The starting design is a 90-residue helical minibinder that rests its third, fourth and fifth helices against the phage head-tail joining protein from Gemmata sp. SH-PL17. All structures and binding effects here are computed, and nothing has been measured.

Target: MALDLSGDWALIDDPITISYESRLTENTYSAPAAVSYAQRNDVTKEDLDALSAFISKGLLQKDATVFHVWTAKLNGTVPAIKDRVTYAGEKWTVQIVGIRDRDANGPQRHRLVCSKFQG

Starting binder: SNNNIVKAIAEDKKLSKEEKIKLIAKEFLKRLEKRLKKAGASKKQRELFEELKRIIEENGYYEVLFSGKPSEKKLNKIIDHFFKKIKKLA

This is the structural model for those sequences.
Amino acid sequence: MALDLSGDWALIDDPITISYESRLTENTYSAPAAVSYAQRNDVTKEDLDALSAFISKGLLQKDATVFHVWTAKLNGTVPAIKDRVTYAGEKWTVQIVGIRDRDANGPQRHRLVCSKFQG
Amino acid sequence: SNNNIVKAIAEDKKLSKEEKIKLIAKEFLKRLEKRLKKAGASKKQRELFEELKRIIEENGYYEVLFSGKPSEKKLNKIIDHFFKKIKKLA
């Protein structure tokens, strides 16, 4: 019998709903899908250092963000690098996908480190 | 006192937000373990607690559960949730 984390999304503070699009080609995305019970956090210093390794020098904290998304709310979507998130009228490119909270059924949360989408 | 630890962490201006969150997560684990021991936790329940501890310490679970302003009420809600989850699985 193993620890089941699949319902823990209900405990987060100030949940948000984001719009998630999987990148299909360089210029096309899937239909937007709502992902509820997401959470937005500021990037850490470690996040900025990691982003600087492959985006550009001088990336400002305001140009990056973190979204947490739960597997239970993704309706089968698997987050990937270069997917797109829209929240509060701003678009973000997924640059790093972190797997979190793995239990016997697999990852229960993905930590998406994002940079502002450059249209 | 014990009921002031959360407030002391929340109000410590020398701690970053990340440091505060990690300290609250440690307090969570301490209180949950104590409550499980008092309830006579089985070997399986103790193993489930250790799995939760590993997830929290290794995978940043604290970022989502403890990222808001710390409070005793929120901490107790989260403790109750995991206590019930671990007890139910035995």

The binder's third helix lies along the target's Leu3 and Leu5, its fourth sits on the sheet around target Trp70, and its fifth covers target Asp8 and Leu11. Every swap below is in the binder, and each mutant is built from, and compared with, the best design so far.

The first mutant changes glycine 60 to arginine, tyrosine 61 to glutamine, leucine 65 to lysine and histidine 81 to lysine. Gly60 grazes target Arg109, Tyr61 touches target Asp8, Trp70 and Asp101, and the other two cover target Leu11. This variant shows far poorer predicted binding, with no reliable docked structure. Lost packing and a positive charge beside target arginines are both plausible causes.

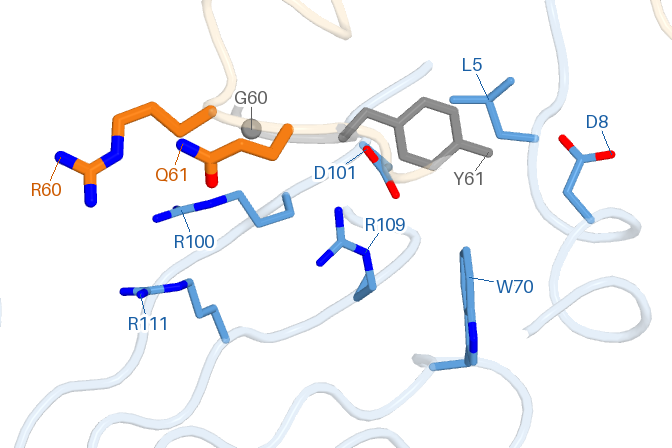
Tyrosine 61 to glutamine and glycine 60 to arginine near target Trp70 and Arg109, with old side chains gray, new ones orange and target residues blue. Each close-up shows one of several predicted models, with close polar atoms joined by dashes; the description keeps to bonds found in a majority of the models.

Next come lysine 17 to glutamine, leucine 48 to alanine, glycine 68 to lysine and isoleucine 78 to leucine. Leu48 rests on target Leu3, Gly68 skims target Asp13, and the others have no lasting contact. Predicted binding comes out stronger, so all four carry forward. Lys68 hydrogen-bonds to the backbone of target Arg40, Leu78 reaches target Leu11, and Ala48 still meets Leu3. Either new contact could be helping.

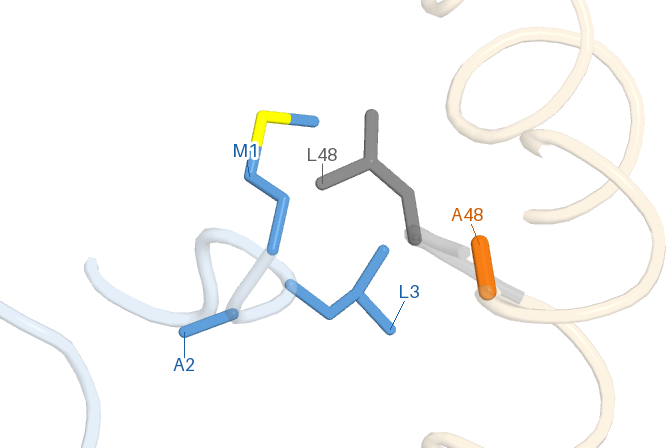
Leucine 48 to alanine beside target Met1, Ala2 and Leu3.

Now take glutamate 63 to aspartate, leucine 65 to valine, phenylalanine 82 to glutamate and leucine 89 to tyrosine. On the target, Glu63 pairs with Arg111, Leu65 brushes Leu11, Phe82 covers Asp8 and Leu11, and Leu89 touches Met1. Modelled binding strength seems lower. Asp63 switches to target Arg109, while Glu82 gives up its packing and puts negative charge beside Asp8. That may outweigh the added contacts of Val65 and Tyr89.

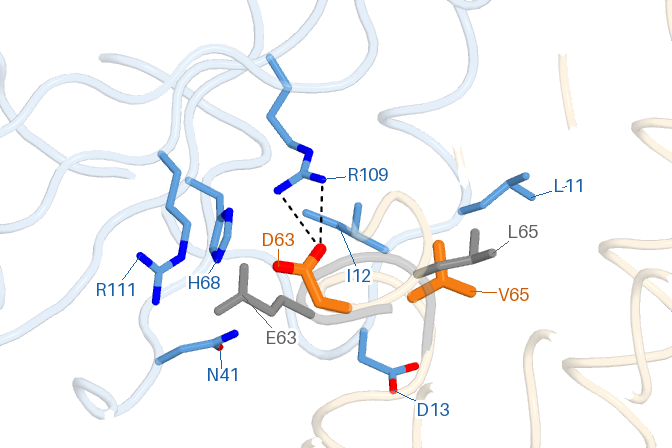
Glutamate 63 to aspartate and leucine 65 to valine, with target Leu11, Arg109 and Arg111.

Leucine 89 to proline, on its own, alters a residue lying against target Met1. The model estimates that it diminishes binding. Proline keeps that contact, so the contacts offer no explanation, though it may fray the helix end.

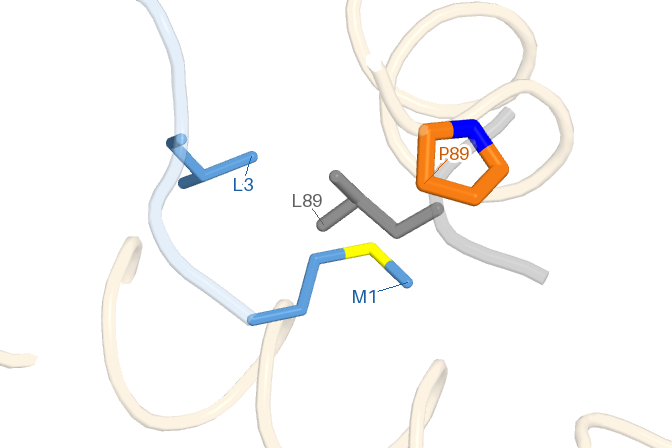
Leucine 89 to proline near target Met1 and Leu3.

Another mutant combines glutamate 51 to asparagine, valine 64 to leucine, lysine 74 to arginine and leucine 78 to glutamine. On the target, Glu51 holds Ala2 and Leu3, Val64 nestles among Gln39, His68, Trp70 and Arg109, Lys74 pairs with Asp13, and Leu78 covers Leu11. Predicted binding weakens sharply, and the model cannot place the binder with confidence. Crowding at 64 or a polar group against Leu11 might be responsible.

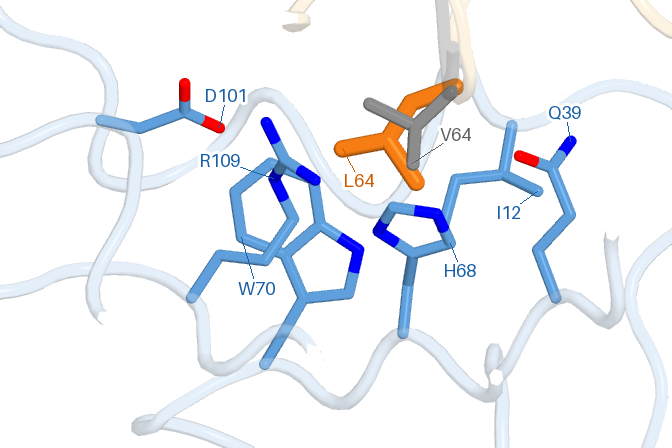
Valine 64 to leucine among target Gln39, His68, Trp70 and Arg109.

Then there are isoleucine 9 to phenylalanine, leucine 29 to phenylalanine, tyrosine 61 to tryptophan and lysine 74 to arginine. The first two sit away from the target, Tyr61 hydrogen-bonds to target Asp8, and Lys74 pairs with target Asp13. The bottom line is improved predicted binding, and the set is kept. Trp61 spreads onto target Leu5 and Pro107 and hydrogen-bonds to target Asp101. Arg74 keeps the salt bridge and adds a bond to the backbone of target Leu11. The broader ring and extra hydrogen-bond donors probably contribute.

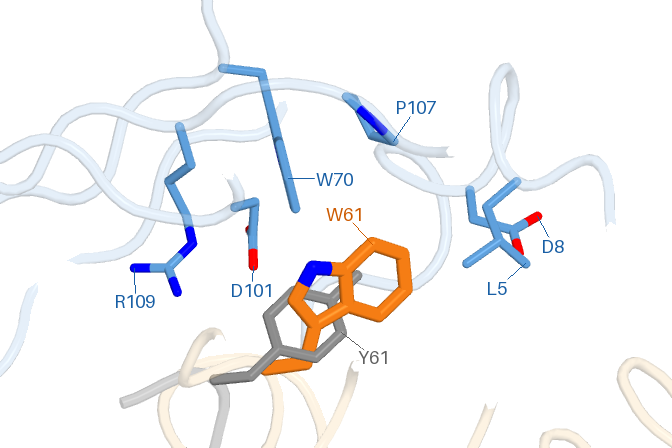
Tyrosine 61 to tryptophan, with target Leu5, Asp8, Asp101 and Pro107.

Asparagine 59 to lysine, glutamate 63 to methionine and serine 67 to glutamine come together. On the target, Asn59 touches Asp101, Glu63 pairs with Arg100, Arg109 and Arg111, and Ser67 bonds to Gln39. This variant shows poorer predicted binding. Lys59 keeps the old contacts and Gln67 finds target Asn41, but neutral Met63 forfeits the salt bridges, the likeliest cost.

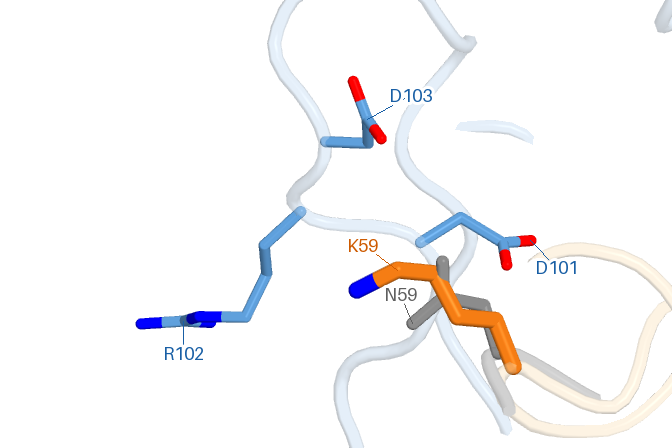
Asparagine 59 to lysine beside target Asp101, Arg102 and Asp103.

Phenylalanine 82 to lysine is a single swap at a residue covering target Leu11. Computed binding comes out weaker. Lysine gains a salt bridge to target Asp8 but leaves Leu11, suggesting that hydrophobic cover is worth more here than a charge pair.

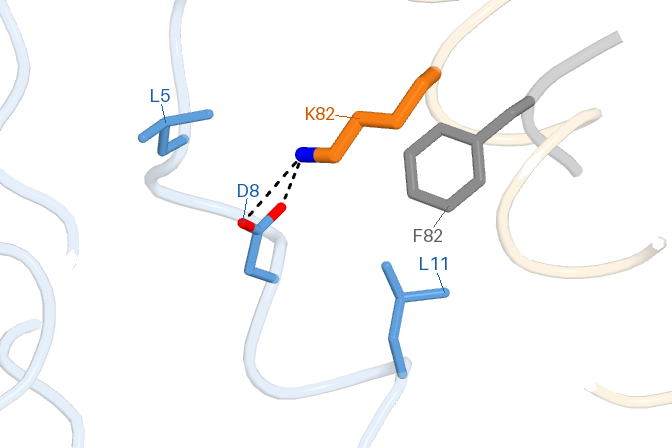
Phenylalanine 82 to lysine near target Leu5, Asp8 and Leu11.

Valine 64 to methionine, also alone, changes the residue enclosed by target Ile12, Gln39, His68, Trp70 and Arg109. Predicted binding strength is much lower. Methionine touches the same residues, so the contacts at this position don't explain the drop. A snug site may simply prefer a compact, branched side chain.

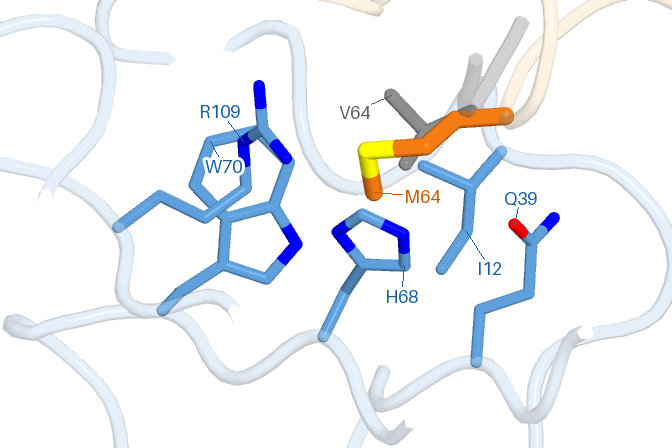
Valine 64 to methionine among target Ile12, Gln39, His68, Trp70 and Arg109.

Glycine 60 to aspartate adds a side chain where only the backbone bonds to target Arg109. The model estimates that this boosts binding, and it is carried forward. Asp60 forms salt bridges with target Arg100 and Arg111, while binder Glu63 trades some arginine pairing for bonds to target Gln39 and His68. This positive patch apparently has room for a second acid.

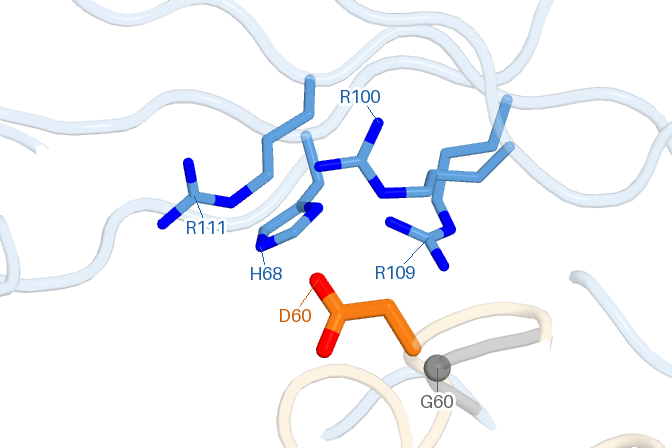
Glycine 60 to aspartate facing target Arg100, Arg109 and Arg111.

Next are glutamine 17 to valine, arginine 54 to lysine, tryptophan 61 to tyrosine and phenylalanine 66 to histidine. Gln17 has no stable partner. On the target, Arg54 pairs with Asp103, Trp61 lies on Asp8, Trp70 and Pro107, and Phe66 grazes Asp13. Predicted binding weakens greatly. Lys54 and His66 lose touch with the target, and Tyr61 regains its bond to Asp8 but misses Pro107. That fits a preference for the larger ring without isolating it.

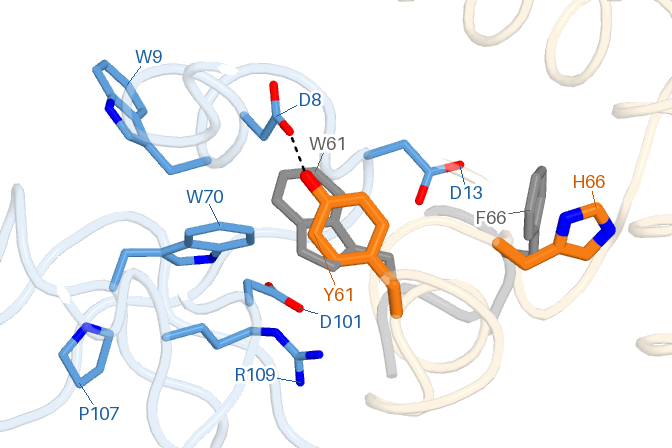
Tryptophan 61 to tyrosine and phenylalanine 66 to histidine, with target Asp8, Asp13, Trp70 and Pro107.

Consider alanine 48 to leucine, leucine 52 to alanine and glutamate in place of aspartate 60. Ala48 brushes target Leu3, Leu52 presses against it, and Asp60 bridges target Arg100 and Arg111. The upshot is poorer predicted binding. Neither Leu48 nor Ala52 covers Leu3 well, and the longer Glu60 loses Arg111. Either loss could matter.

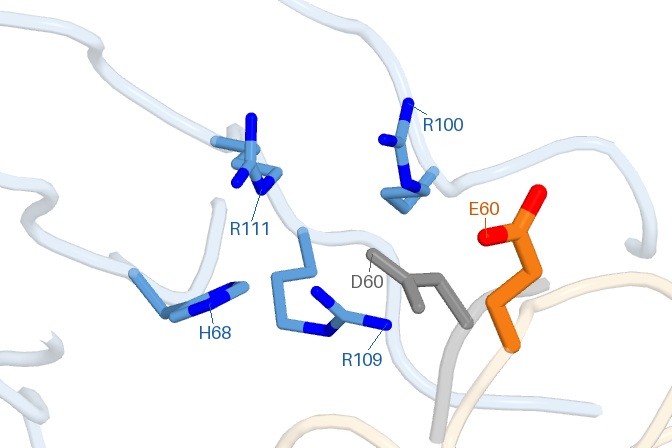
Aspartate 60 to glutamate near target Arg100, Arg109 and Arg111.

Another set is asparagine 59 to threonine, valine 64 to leucine, lysine 68 to glutamine and arginine 74 to leucine. On the target, Asn59 holds Asp101, Val64 sits on Trp70, Lys68 spans Asp13, Asp14, Gln39 and Arg40, and Arg74 pairs with Asp13. This variant shows far poorer predicted binding. Gln68 disengages, Leu74 cannot form the salt bridge, and Leu64 loses a backbone bond to Asp13. Removing positive charge from this acidic loop while enlarging 64 probably compounds the damage.

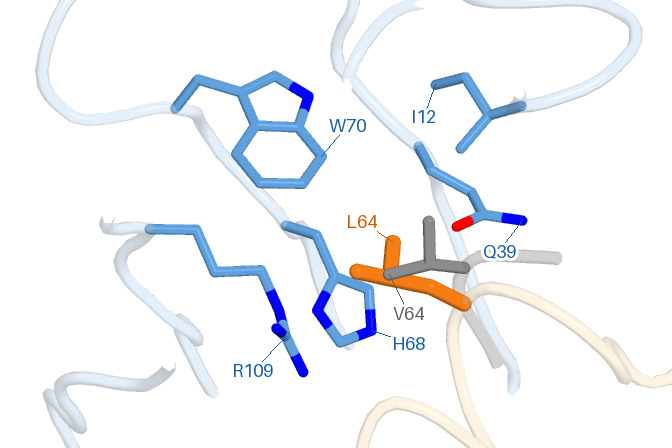
Valine 64 to leucine, with target Ile12, Gln39, His68, Trp70 and Arg109.

Now come isoleucine 21 to alanine, glutamate 33 to aspartate and arginine 54 to glutamine. Only Arg54 contacts the target, through a salt bridge to Asp103. Predicted binding comes out stronger, and all three stay. None of the new side chains holds the target, but binder Gln17 now bonds to target Asn41 and Asp42. The second helix may have settled differently, and the lost salt bridge seems dispensable.

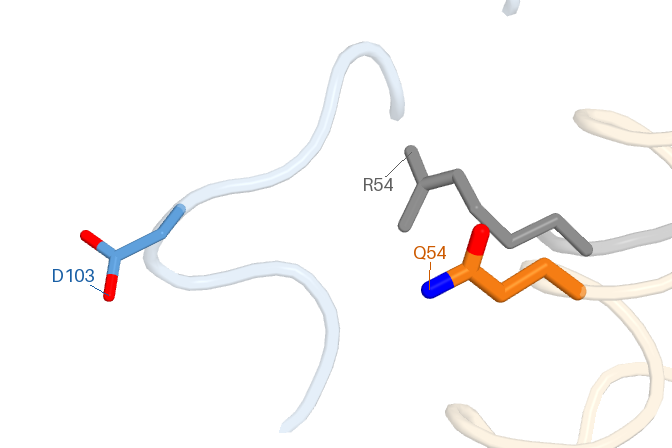
Arginine 54 to glutamine near target Asp103.

Take aspartate 60 to tryptophan, serine 67 to histidine, lysine 68 to histidine and lysine 69 to asparagine. On the target, Asp60 pairs with Arg100 and Arg111, Ser67 bonds to Asn41, and the lysines grip Asp13 and Asp14. Modelled binding strength seems far lower. Trp60 and His67 merely rest on their neighbours, His68 loses Asp13, and Asn69 hardly reaches the loop. Weaker charge matching on both patches is the probable reason.

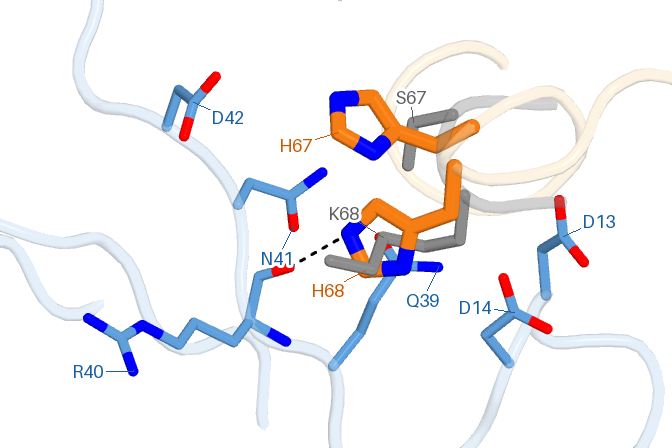
Lysine 68 to histidine and serine 67 to histidine, with target Asp13, Asp14, Arg40 and Asn41.

Then come glutamate 18 to leucine, leucine 52 to threonine and serine 67 to glutamine. On the target, Glu18 touches Thr44 near the like-charged Glu46, Leu52 covers Leu3, and Ser67 bonds to Asn41. The model estimates greatly diminished binding. Thr52 still meets Leu3, but Leu18 comes away, Gln67 loses the hydrogen bond, and binder Gln17 lets go of Asn41 and Asp42. Loosening that edge may outweigh any relief of repulsion.

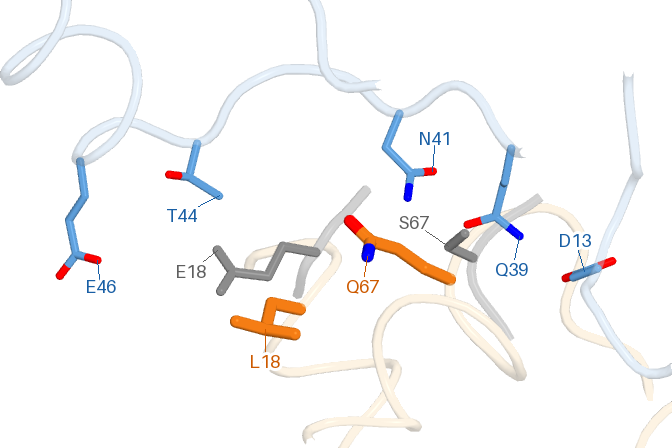
Serine 67 to glutamine and glutamate 18 to leucine, with target Asn41, Thr44 and Glu46.

The best design overall is the one that added Ala21, Asp33 and Gln54 to the earlier retained swaps. It is predicted to bind far better than the start, with a confidently modelled interface.

Final binder: SNNNIVKAFAEDKKLSQEEKAKLIAKEFFKRLDKRLKKAGASKKQREAFEELKQIIEENDWYEVLFSKKPSEKRLNKLIDHFFKKIKKLA

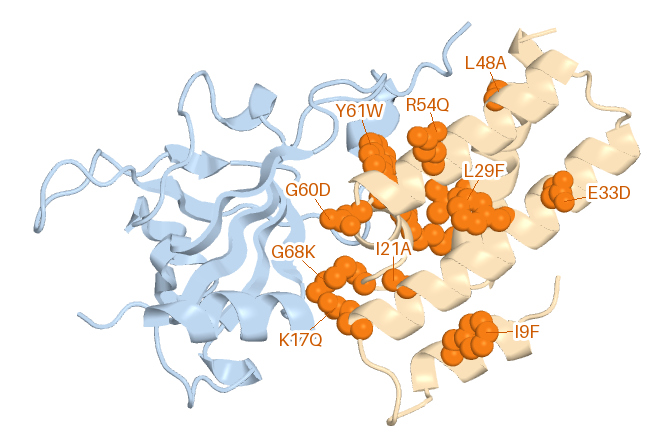
The final complex, with the target pale blue, the binder pale orange and side chains that differ from the start as orange spheres.

For this target, the predictions favor a compact valine at binder position 64 and a broad aromatic at 61, both against target Trp70. They favor hydrophobic cover for target Leu3 from Leu52, and for target Leu11 from Leu65, Leu78 and Phe82. Around that core, Asp60 and Glu63 suit the target's arginine patch, while Lys68, Lys69 and Arg74 suit its Asp13 and Asp14. Binder Gln17 and Ser67 bond to target Asn41, and binder His81 and Lys85 hold target Asp8.

The single swaps give the firmest guidance: aspartate over glycine at 60, and no methionine at 64, lysine at 82 or proline at 89. More tentatively, the grouped swaps argue against enlarging 64 even to leucine, or stripping the charges that face the target's acidic and basic patches.